User: The target is Arabidopsis thaliana glutaredoxin-C1: MGSMFSGNRMSKEEMEVVVNKAKEIVSAYPVVVFSKTYCGYCQRVKQLLTQLGATFKVLELDEMSDGGEIQSALSEWTGQTTVPNVFIKGNHIGGCDRVMETNKQGKLVPLLTEAGAIADNSSQL
The starting antibody Fv, numbered sequentially along each chain, is: VH: EVQLLESGGGLVQPGGSLRLSCAASGIDLSGPSVMYWVRQAPGKGLEWIGSIDNIIGDITYYADSAKGRFTISRDNSKNTLYLQMNSLRAEDTAVYYCARDSGDDSPVAALWGQGTLVTVSS VL: DIQMTQSPSSLSASVGDRVTITCQASESIKHRLVAWYQQKPGKAPKLLIYRADNLESGVPSRFSGSGSGTDFTLTISSLQPEDFATYYCQQNGDLLDIILTFGGGTKVEIK

Here is the predicted structure of the unmutated complex.
């Protein structure tokens, strides 16, 4: 069956399937950024992660046929309706505000390092 | 209720200086945002003056008409955006608006203050 | 910098008319970063449309936007008395470089 749902929203069973898909995606990579190509805040989060030397997986929801369903599933699962939506080591970090605050507190680089997204020995002198 | 309120406008002689303030209430300017200064001369259209992007750090952009004379800054402890205007000329006479993006899509001027009038005249 | 040429500069219309306002950019607009604003005399501008065709919350559905590349259009499907105002298009140059350009405006007047 091509589409399980042709209307404006998913059934409870369909939602559960997409939530499980989102959980599988975030567990498959050290860092996952759910994003849209036209989102300025998404670009800034990606820019920060790149500047920190992190590897991260990006899902551009506006370019995915099921991107809307995934965004709805993320909202159901995490309570966050917006992009960017960032996970580190499978844990929900949040949006741009949360990522930038985590970085200002000096906690982002340790989280990225623990997740294996940044090399541990880069700061040895 | 979310508001932006400009102040500091008034009458100033050519060559003078003014600092405009844009006080925010109901929102926290310390969070990631893009903010704008836009002016409108009497009977004329809208003219972008400059932007401040504080998402990664305070990065400013200026229109050619403002470069070298105007400076945008922010004080998060006062929840306030500033426009320092130096070397003012008659053509700087306008209503000055501050504006803020929506914070959840592309940067656009979604929230506007009511404006403050600057008159540059001998 | 990207120039925005807005047409017409003014128009006269009656209540119930379909109104179309256009903006042409001097070069292609990335990510369709064009917004439309309404301004009434003595008031601040009000955002109507963002990213070419997305309706801002609280804006009546008679307003719509379209376009891509260099050509963008604001349409009012059935003009109402409260819609007599000046309309501006605006481009945002890039998602990271925040440089705005407004069109010259279109004054919509009672016929």
């Amino acid at each position: 069956m091509g589409s399980m749902f042709s209307g404006n929203r998913m059934s409870k069973e369909e939602m559960e399937v997409v939530v499980n898909k989102a959980k599988e995606i975030v567990s498959a990579y050290p860092v996952v950024v759910f994003s849209k190509t036209y989102c300025g805040y998404c670009q800034r989060v990606k820019q920060l992660l790149t500047q920190l030397g992190a590897t991260f997986k990006v899902l551009e929801l506006d370019e995915m046929s099921d991107g809307g369903e995934i965004q709805s599933a993320l909202s159901e699962w995490t309570g966050q309706t917006t992009v960017p939506n960032v996970f580190i080591k499978g844990n929900h970090i949040g949006g741009c505000d949360r990522v930038m605050e985590t970085n200002k507190q000096g906690k982002l680089v340790p989280l990225l390092t623990e997740a294996g997204a940044i090399a541990d020995n880069s700061s040895q002198l | 209720e979310v508001q932006l309120l400009e102040s500091g406008g008034g009458l100033v002689q050519p060559g003078g200086s003014l600092r405009l303030s844009c006080a925010a209430s109901g929102i926290d300017l310390s969070g990631p945002s893009v903010m704008y200064w836009v002016r409108q001369a009497p009977g004329k259209g809208l003219e972008w003056i400059g932007s401040i992007d504080n998402i990664i750090g305070d990065i400013t952009y200026y229109a050619d008409s403002a470069k070298g004379r105007f400076t945008i800054s922010r004080d998060n402890s006062k929840n306030t955006l500033y426009l320092q205007m130096n070397s003012l000329r008659a053509e700087d006479t306008a209503v000055y608006y501050c504006a803020r993006d929506s914070g959840d899509d592309s940067p656009v001027a979604a929230l506007w203050g009511q404006g403050t009038l600057v008159t540059v005249s001998s | 910098d990207i120039q925005m040429t807005q047409s017409p500069s003014s128009l006269s219309a009656s209540v119930g008319d379909r109104v179309t306002i256009t903006c042409q950019a001097s070069e292609s607009i990335k990510h369709r970063l064009v917004a439309w604003y309404q301004q009434k005399p003595g008031k601040a501008p009000k955002l109507l449309i963002y990213r070419a065709d997305n309706l801002e919350s609280g804006v009546p559905s008679r307003f719509s936007g379209s376009g891509s590349g260099t050509d963008f259009t604001l349409t009012i499907s059935s003009l109402q008395p409260e819609d007599f105002a000046t309309y501006y298009c605006q481009q945002n140059g890039d998602l990271l470089d925040i440089i705005l350009t407004f069109g010259g405006g279109t004054k919509v007047e009672i016929k």
What is the site like?

Advisor: On the target, a loop carrying Thr37, Tyr38 and Cys39 leads into a helical stretch with Gly40, Tyr41, Gln43, Arg44, Gln47, Leu48 and Gln51. Another helix contributes Cys96, Asp97, Met100 and Glu101. All structures and outcomes here are computed, and none is confirmed by experiment.

User: The first trial is heavy D53P/I55T. In CDR-H2, Asp53 forms a salt bridge with target Arg44, and Ile55 rests against target Tyr41 and Arg44. What happens?

Advisor: The variant is predicted to bind much more weakly, and has no reliable pose. Losing the charge, stiffening the loop or shrinking a hydrophobic side chain could each contribute.

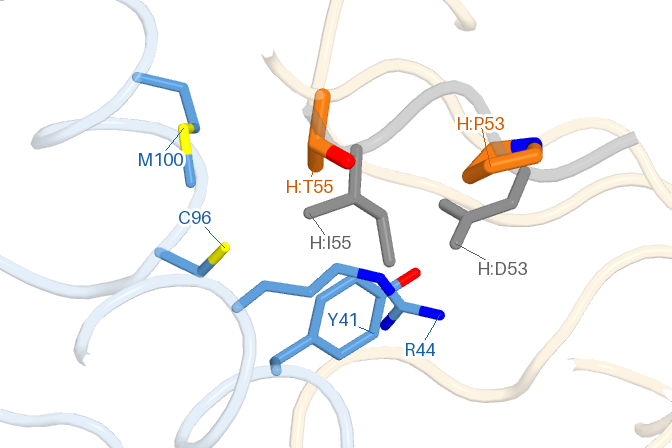
Heavy D53P/I55T near target Tyr41, Arg44, Cys96 and Met100, with old side chains gray, new ones orange and target residues blue. These views use one predicted model apiece and draw its polar contacts as dashes; a bond that most other predictions lack is treated as absent in the text.

User: What about heavy D53Y alone, replacing that same partner of target Arg44?

Advisor: It is predicted to be severely harmful, with no dependable placement. Tyrosine is bulky and uncharged, so the arginine probably needs an acid here.

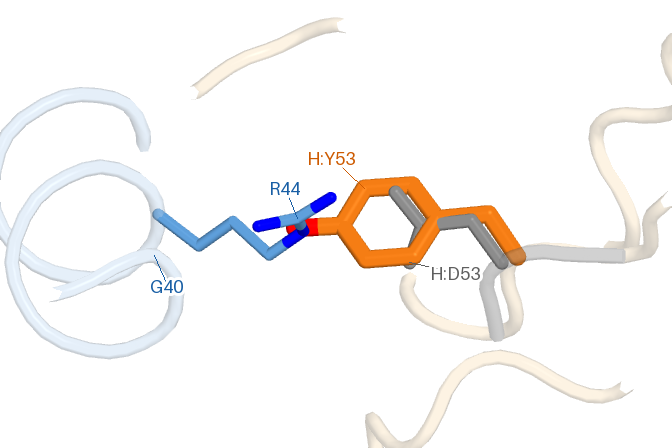
Heavy D53Y laid onto the earlier design's pose, near target Gly40 and Arg44.

User: Next is heavy V34E/S106I. Val34 grazes target Tyr41 and Arg44, while Ser106 in CDR-H3 hydrogen-bonds to the backbone of target Tyr38.

Advisor: The pair is predicted to be strongly deleterious. No trustworthy complex emerges, and this trial cannot separate the swaps.

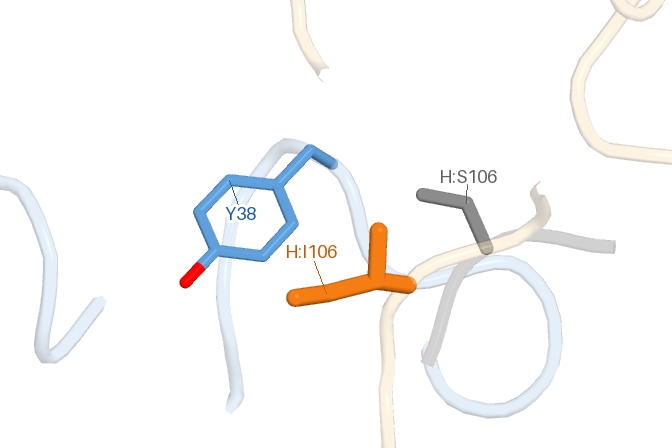
Heavy S106I beside target Tyr38.

User: And heavy P32V with light L95N? Pro32 lies against target Cys96, Asp97 and Met100. Leu95 covers target Tyr38, Cys39, Gly40 and Gln43, and its backbone hydrogen-bonds to Arg44.

Advisor: Predicted binding is far weaker, and the pose is uncertain. Proline's rigidity or leucine's broad nonpolar contact may be missed. The starting design remains the running best.

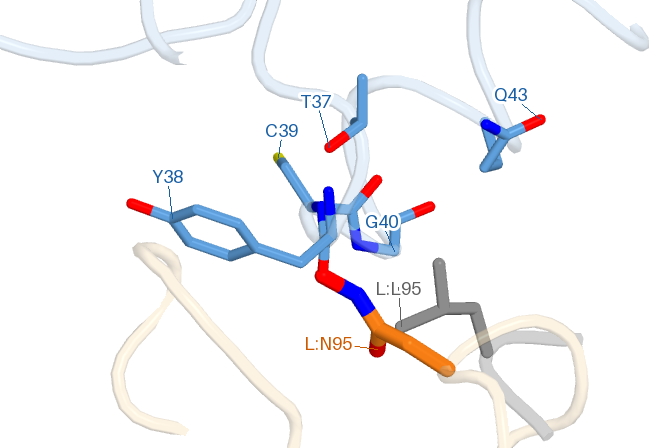
Light L95N among target Thr37, Tyr38, Cys39, Gly40 and Gln43.

User: How does heavy G31R fare? Gly31, in CDR-H1, has no consistent contact with the target.

Advisor: This design is predicted to bind more tightly and becomes the running best. Arg31 forms a salt bridge with target Asp97, the likely source of the gain. Heavy Asp105 also gains a backbone hydrogen bond with target Gly40, while heavy Pro32 leaves target Cys96.

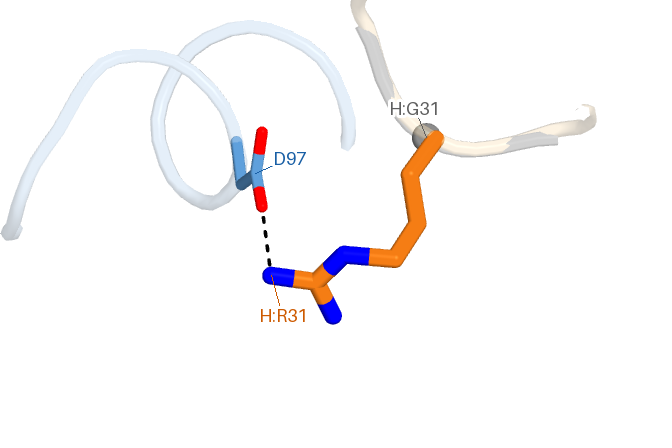
Heavy G31R beside target Asp97.

User: On that design, take heavy S33N/D53E. Ser33 only brushes target Tyr41, and Asp53 lies against target Arg44 in their salt bridge.

Advisor: Together they are predicted to be helpful, and both carry forward. Asn33 still hardly meets Tyr41, and Glu53 keeps the bridge. Heavy Ile56 now reaches target Leu48, though the backbone bond to target Gly40 goes. The longer acid may let the loop settle better, but this trial does not isolate it.

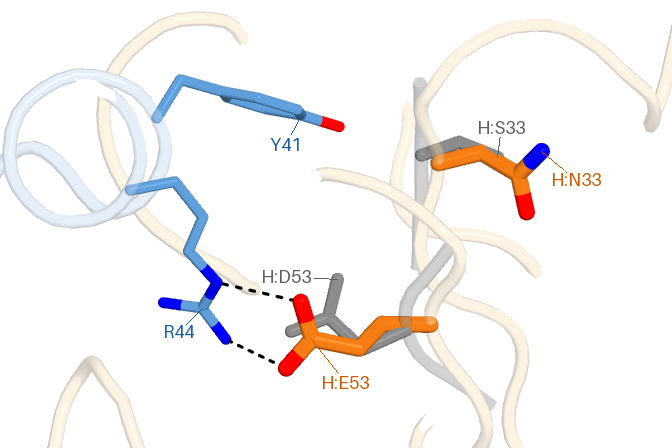
Heavy S33N/D53E near target Tyr41 and Arg44.

User: What of heavy I55L/D105E? Ile55 contacts target Tyr41 and Arg44, and Asp105 leans on target Tyr38.

Advisor: Conservative as they look, these swaps are predicted to be very harmful. Both keep their contacts, and Glu105 even adds a salt bridge with target Lys36. However, heavy Arg31 comes close to the like charge of target Arg98, light Leu95 loses target Gly40, and light Leu96 stops lying against target Arg44. A shifted fit may outweigh the new bridge.

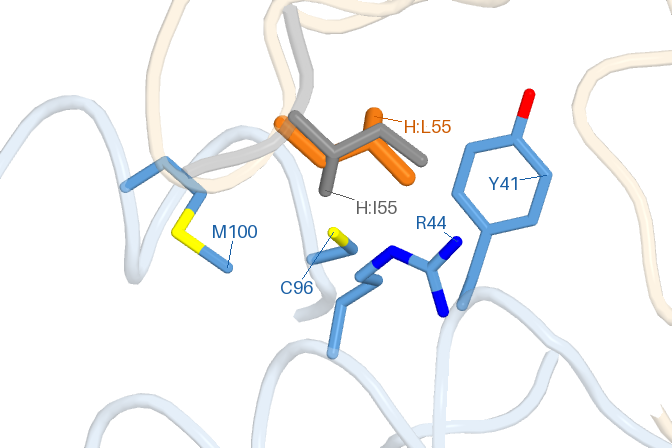
Heavy I55L near target Tyr41, Arg44, Cys96 and Met100.

User: Consider heavy P32I/G103W. Pro32 sits against target Asp97 and Met100, and Gly103 skims target Tyr41.

Advisor: The result is predicted to bind far more weakly, without a credible pose. Tryptophan may not fit where glycine sits, or the proline may be needed to shape CDR-H1.

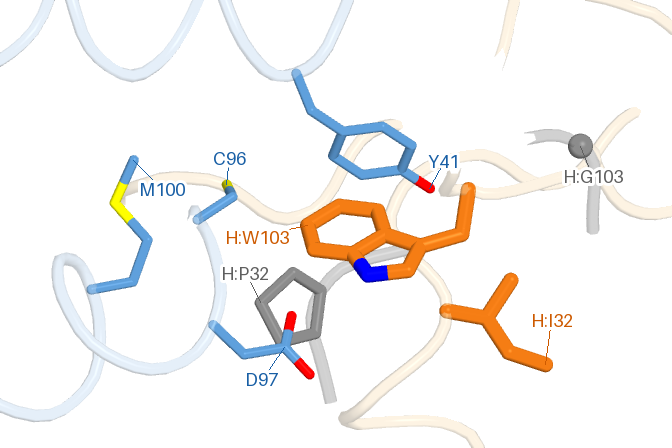
Heavy P32I/G103W laid onto the earlier design's pose, near target Tyr41, Cys96, Asp97 and Met100.

User: What does heavy S106I do by itself? In the running best, Ser106 scarcely touches target Tyr38.

Advisor: It is predicted to be beneficial and is kept. Ile106 packs against Tyr38, plausibly a better surface for the aromatic ring, and heavy Asp101 closes on target Tyr41. This casts suspicion on V34E in the earlier pairing, although the background differs and serine had a hydrogen bond to lose there.

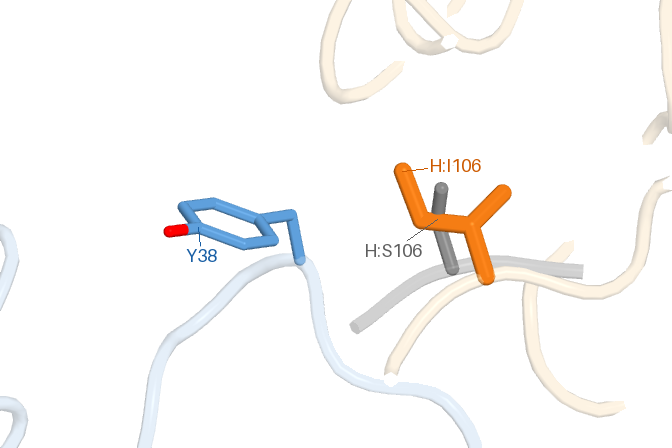
Heavy S106I beside target Tyr38.

User: Now heavy D101L with light D97E. Heavy Asp101 hydrogen-bonds to and rests on target Tyr41, while light Asp97 grazes target Arg44.

Advisor: Weaker binding is predicted, so neither stays. Leu101 still lies against Tyr41 but loses the hydrogen bond, and light Glu97 remains marginal. The missing bond is the likelier cause, though the swaps are not separated.

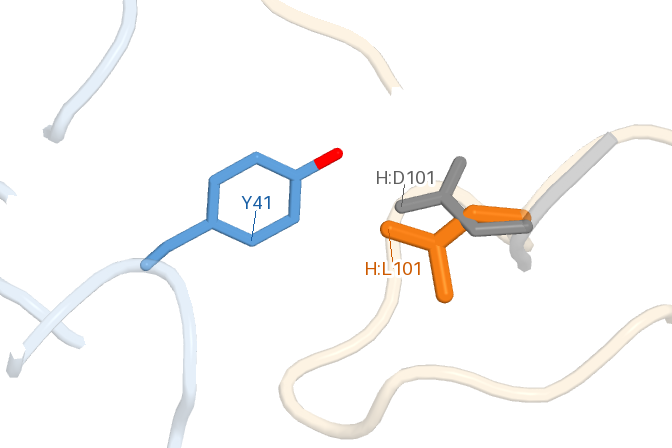
Heavy D101L beside target Tyr41.

User: What about heavy E53D, returning the salt-bridge partner of target Arg44 to aspartate?

Advisor: The reversal is predicted to be strongly deleterious. The bridge survives, and heavy Pro32 gains a backbone hydrogen bond to target Tyr41. But Pro32 loses target Met100, heavy Ile56 loses target Leu48, and light Leu96 loses its backbone bond to Arg44. Charge alone seems insufficient: glutamate's extra reach probably lets the neighbors seat properly. It stays.

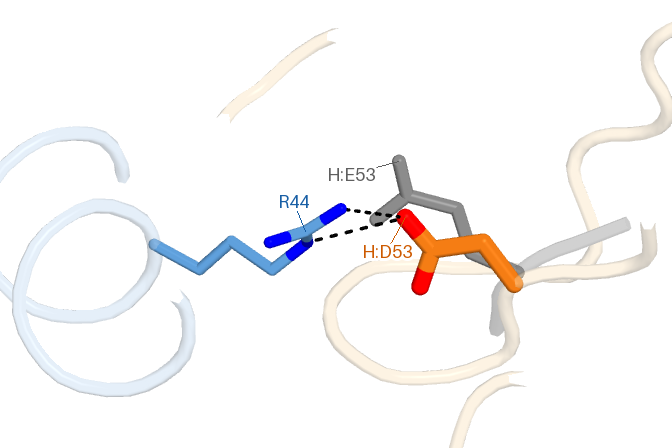
Heavy E53D beside target Arg44.

User: Then heavy I56W with light L96E? Ile56 contacts target Arg44, Gln47, Leu48 and Met100, and the backbone of Leu96 hydrogen-bonds to Arg44.

Advisor: This combination is predicted to be harmful and is dropped. Trp56 keeps Gln47, Leu48 and Met100 and reaches target Gln51, but gives up Arg44. Glu96 retains the backbone bond without forming a salt bridge. The ring may be too large, or the acid may bring charge without a partner.

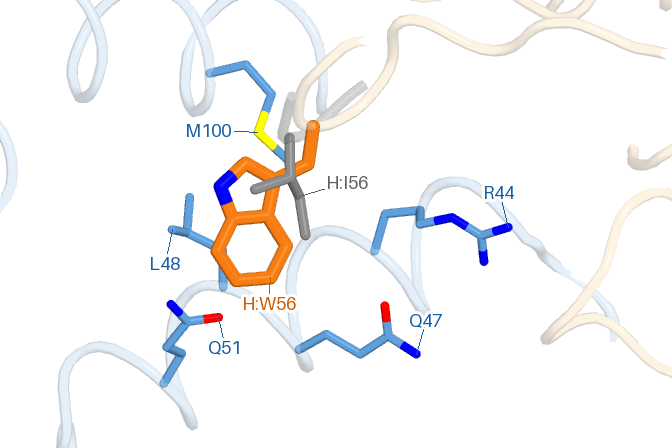
Heavy I56W among target Arg44, Gln47, Leu48, Gln51 and Met100.

User: How about heavy G57E/P107F? Neither Gly57 nor Pro107 makes lasting contact with the target.

Advisor: The pair is predicted to bind more tightly, giving a new running best. Phe107 settles against target Gly40, Tyr41 and Arg44, while Glu57 stays out of steady contact. Heavy Arg31 adds a salt bridge with target Glu101 and light Arg51 hydrogen-bonds to target Tyr38, though heavy Asp101 no longer rests on Tyr41. The ring plausibly fills unused space, but neither swap appears alone.

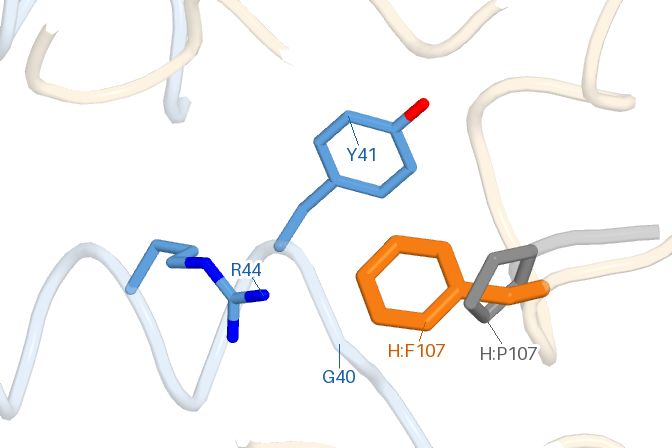
Heavy P107F against target Gly40, Tyr41 and Arg44.

User: And heavy I106W/F107W? Ile106 lies on target Tyr38, and Phe107 on target Gly40, Tyr41 and Arg44.

Advisor: The change is predicted to be roughly neutral, so the running best stands. Trp106 only brushes Tyr38 and Gly40, and Trp107 keeps Gly40 and Tyr41 but loses Arg44. Heavy Asp105 regains its backbone bond with Gly40, perhaps offsetting those losses.

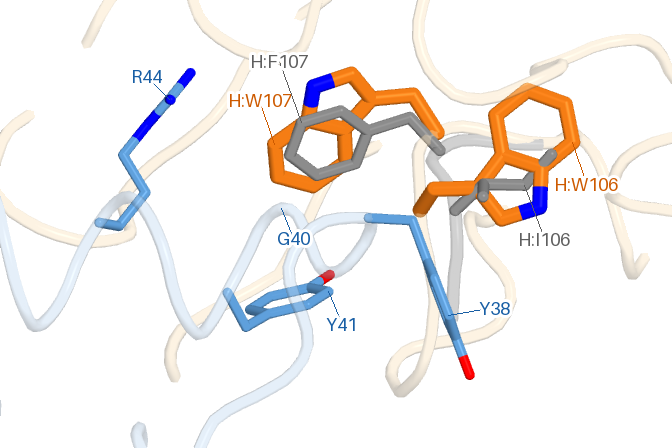
Heavy I106W/F107W near target Tyr38, Gly40, Tyr41 and Arg44.

User: Which design is best overall?

Advisor: The one carrying heavy G31R/S33N/D53E/G57E/S106I/P107F and the original light chain. It is predicted to bind much more tightly than the start, and its modelled interface is confident.
Its sequence is: VH: EVQLLESGGGLVQPGGSLRLSCAASGIDLSRPNVMYWVRQAPGKGLEWIGSIENIIEDITYYADSAKGRFTISRDNSKNTLYLQMNSLRAEDTAVYYCARDSGDDIFVAALWGQGTLVTVSS VL: DIQMTQSPSSLSASVGDRVTITCQASESIKHRLVAWYQQKPGKAPKLLIYRADNLESGVPSRFSGSGSGTDFTLTISSLQPEDFATYYCQQNGDLLDIILTFGGGTKVEIK

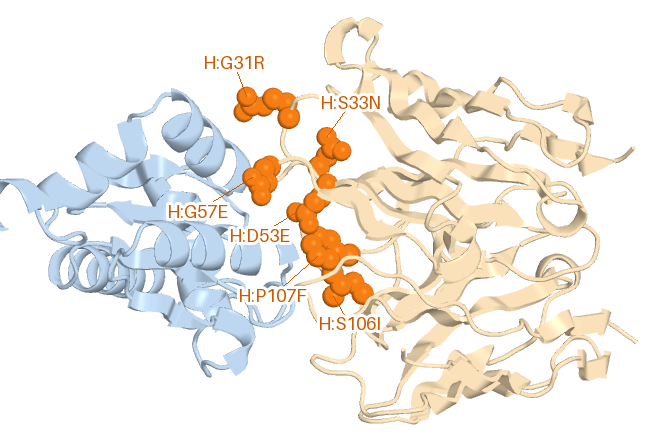
The final complex, target pale blue and binder pale orange, with side chains that differ from the start as orange spheres.

User: What does this target want from a binder?

Advisor: The predictions favor well-placed charges around a snug nonpolar center. Target Arg44 suits an acid at heavy 53, with glutamate preferred to aspartate. Target Asp97 and Glu101 suit arginine at heavy 31. Target Tyr38 takes isoleucine at heavy 106, supported by heavy Asp105 and light His31, Arg51 and Leu95. Target Tyr41 suits a hydrogen-bond partner at heavy 101 and, apparently, an aromatic ring at heavy 107.

Heavy Pro32, Ile55 and Ile56 and light Leu95 and Leu96 supply much of the remaining contact and look worth keeping, although their replacements appear only in pairs. The predictions argue against removing or shortening the acid at heavy 53 and, less directly, against charge at heavy 34 or placing heavy Arg31 near target Arg98. Added bulk is no shortcut, since no variant with a new tryptophan improves predicted binding.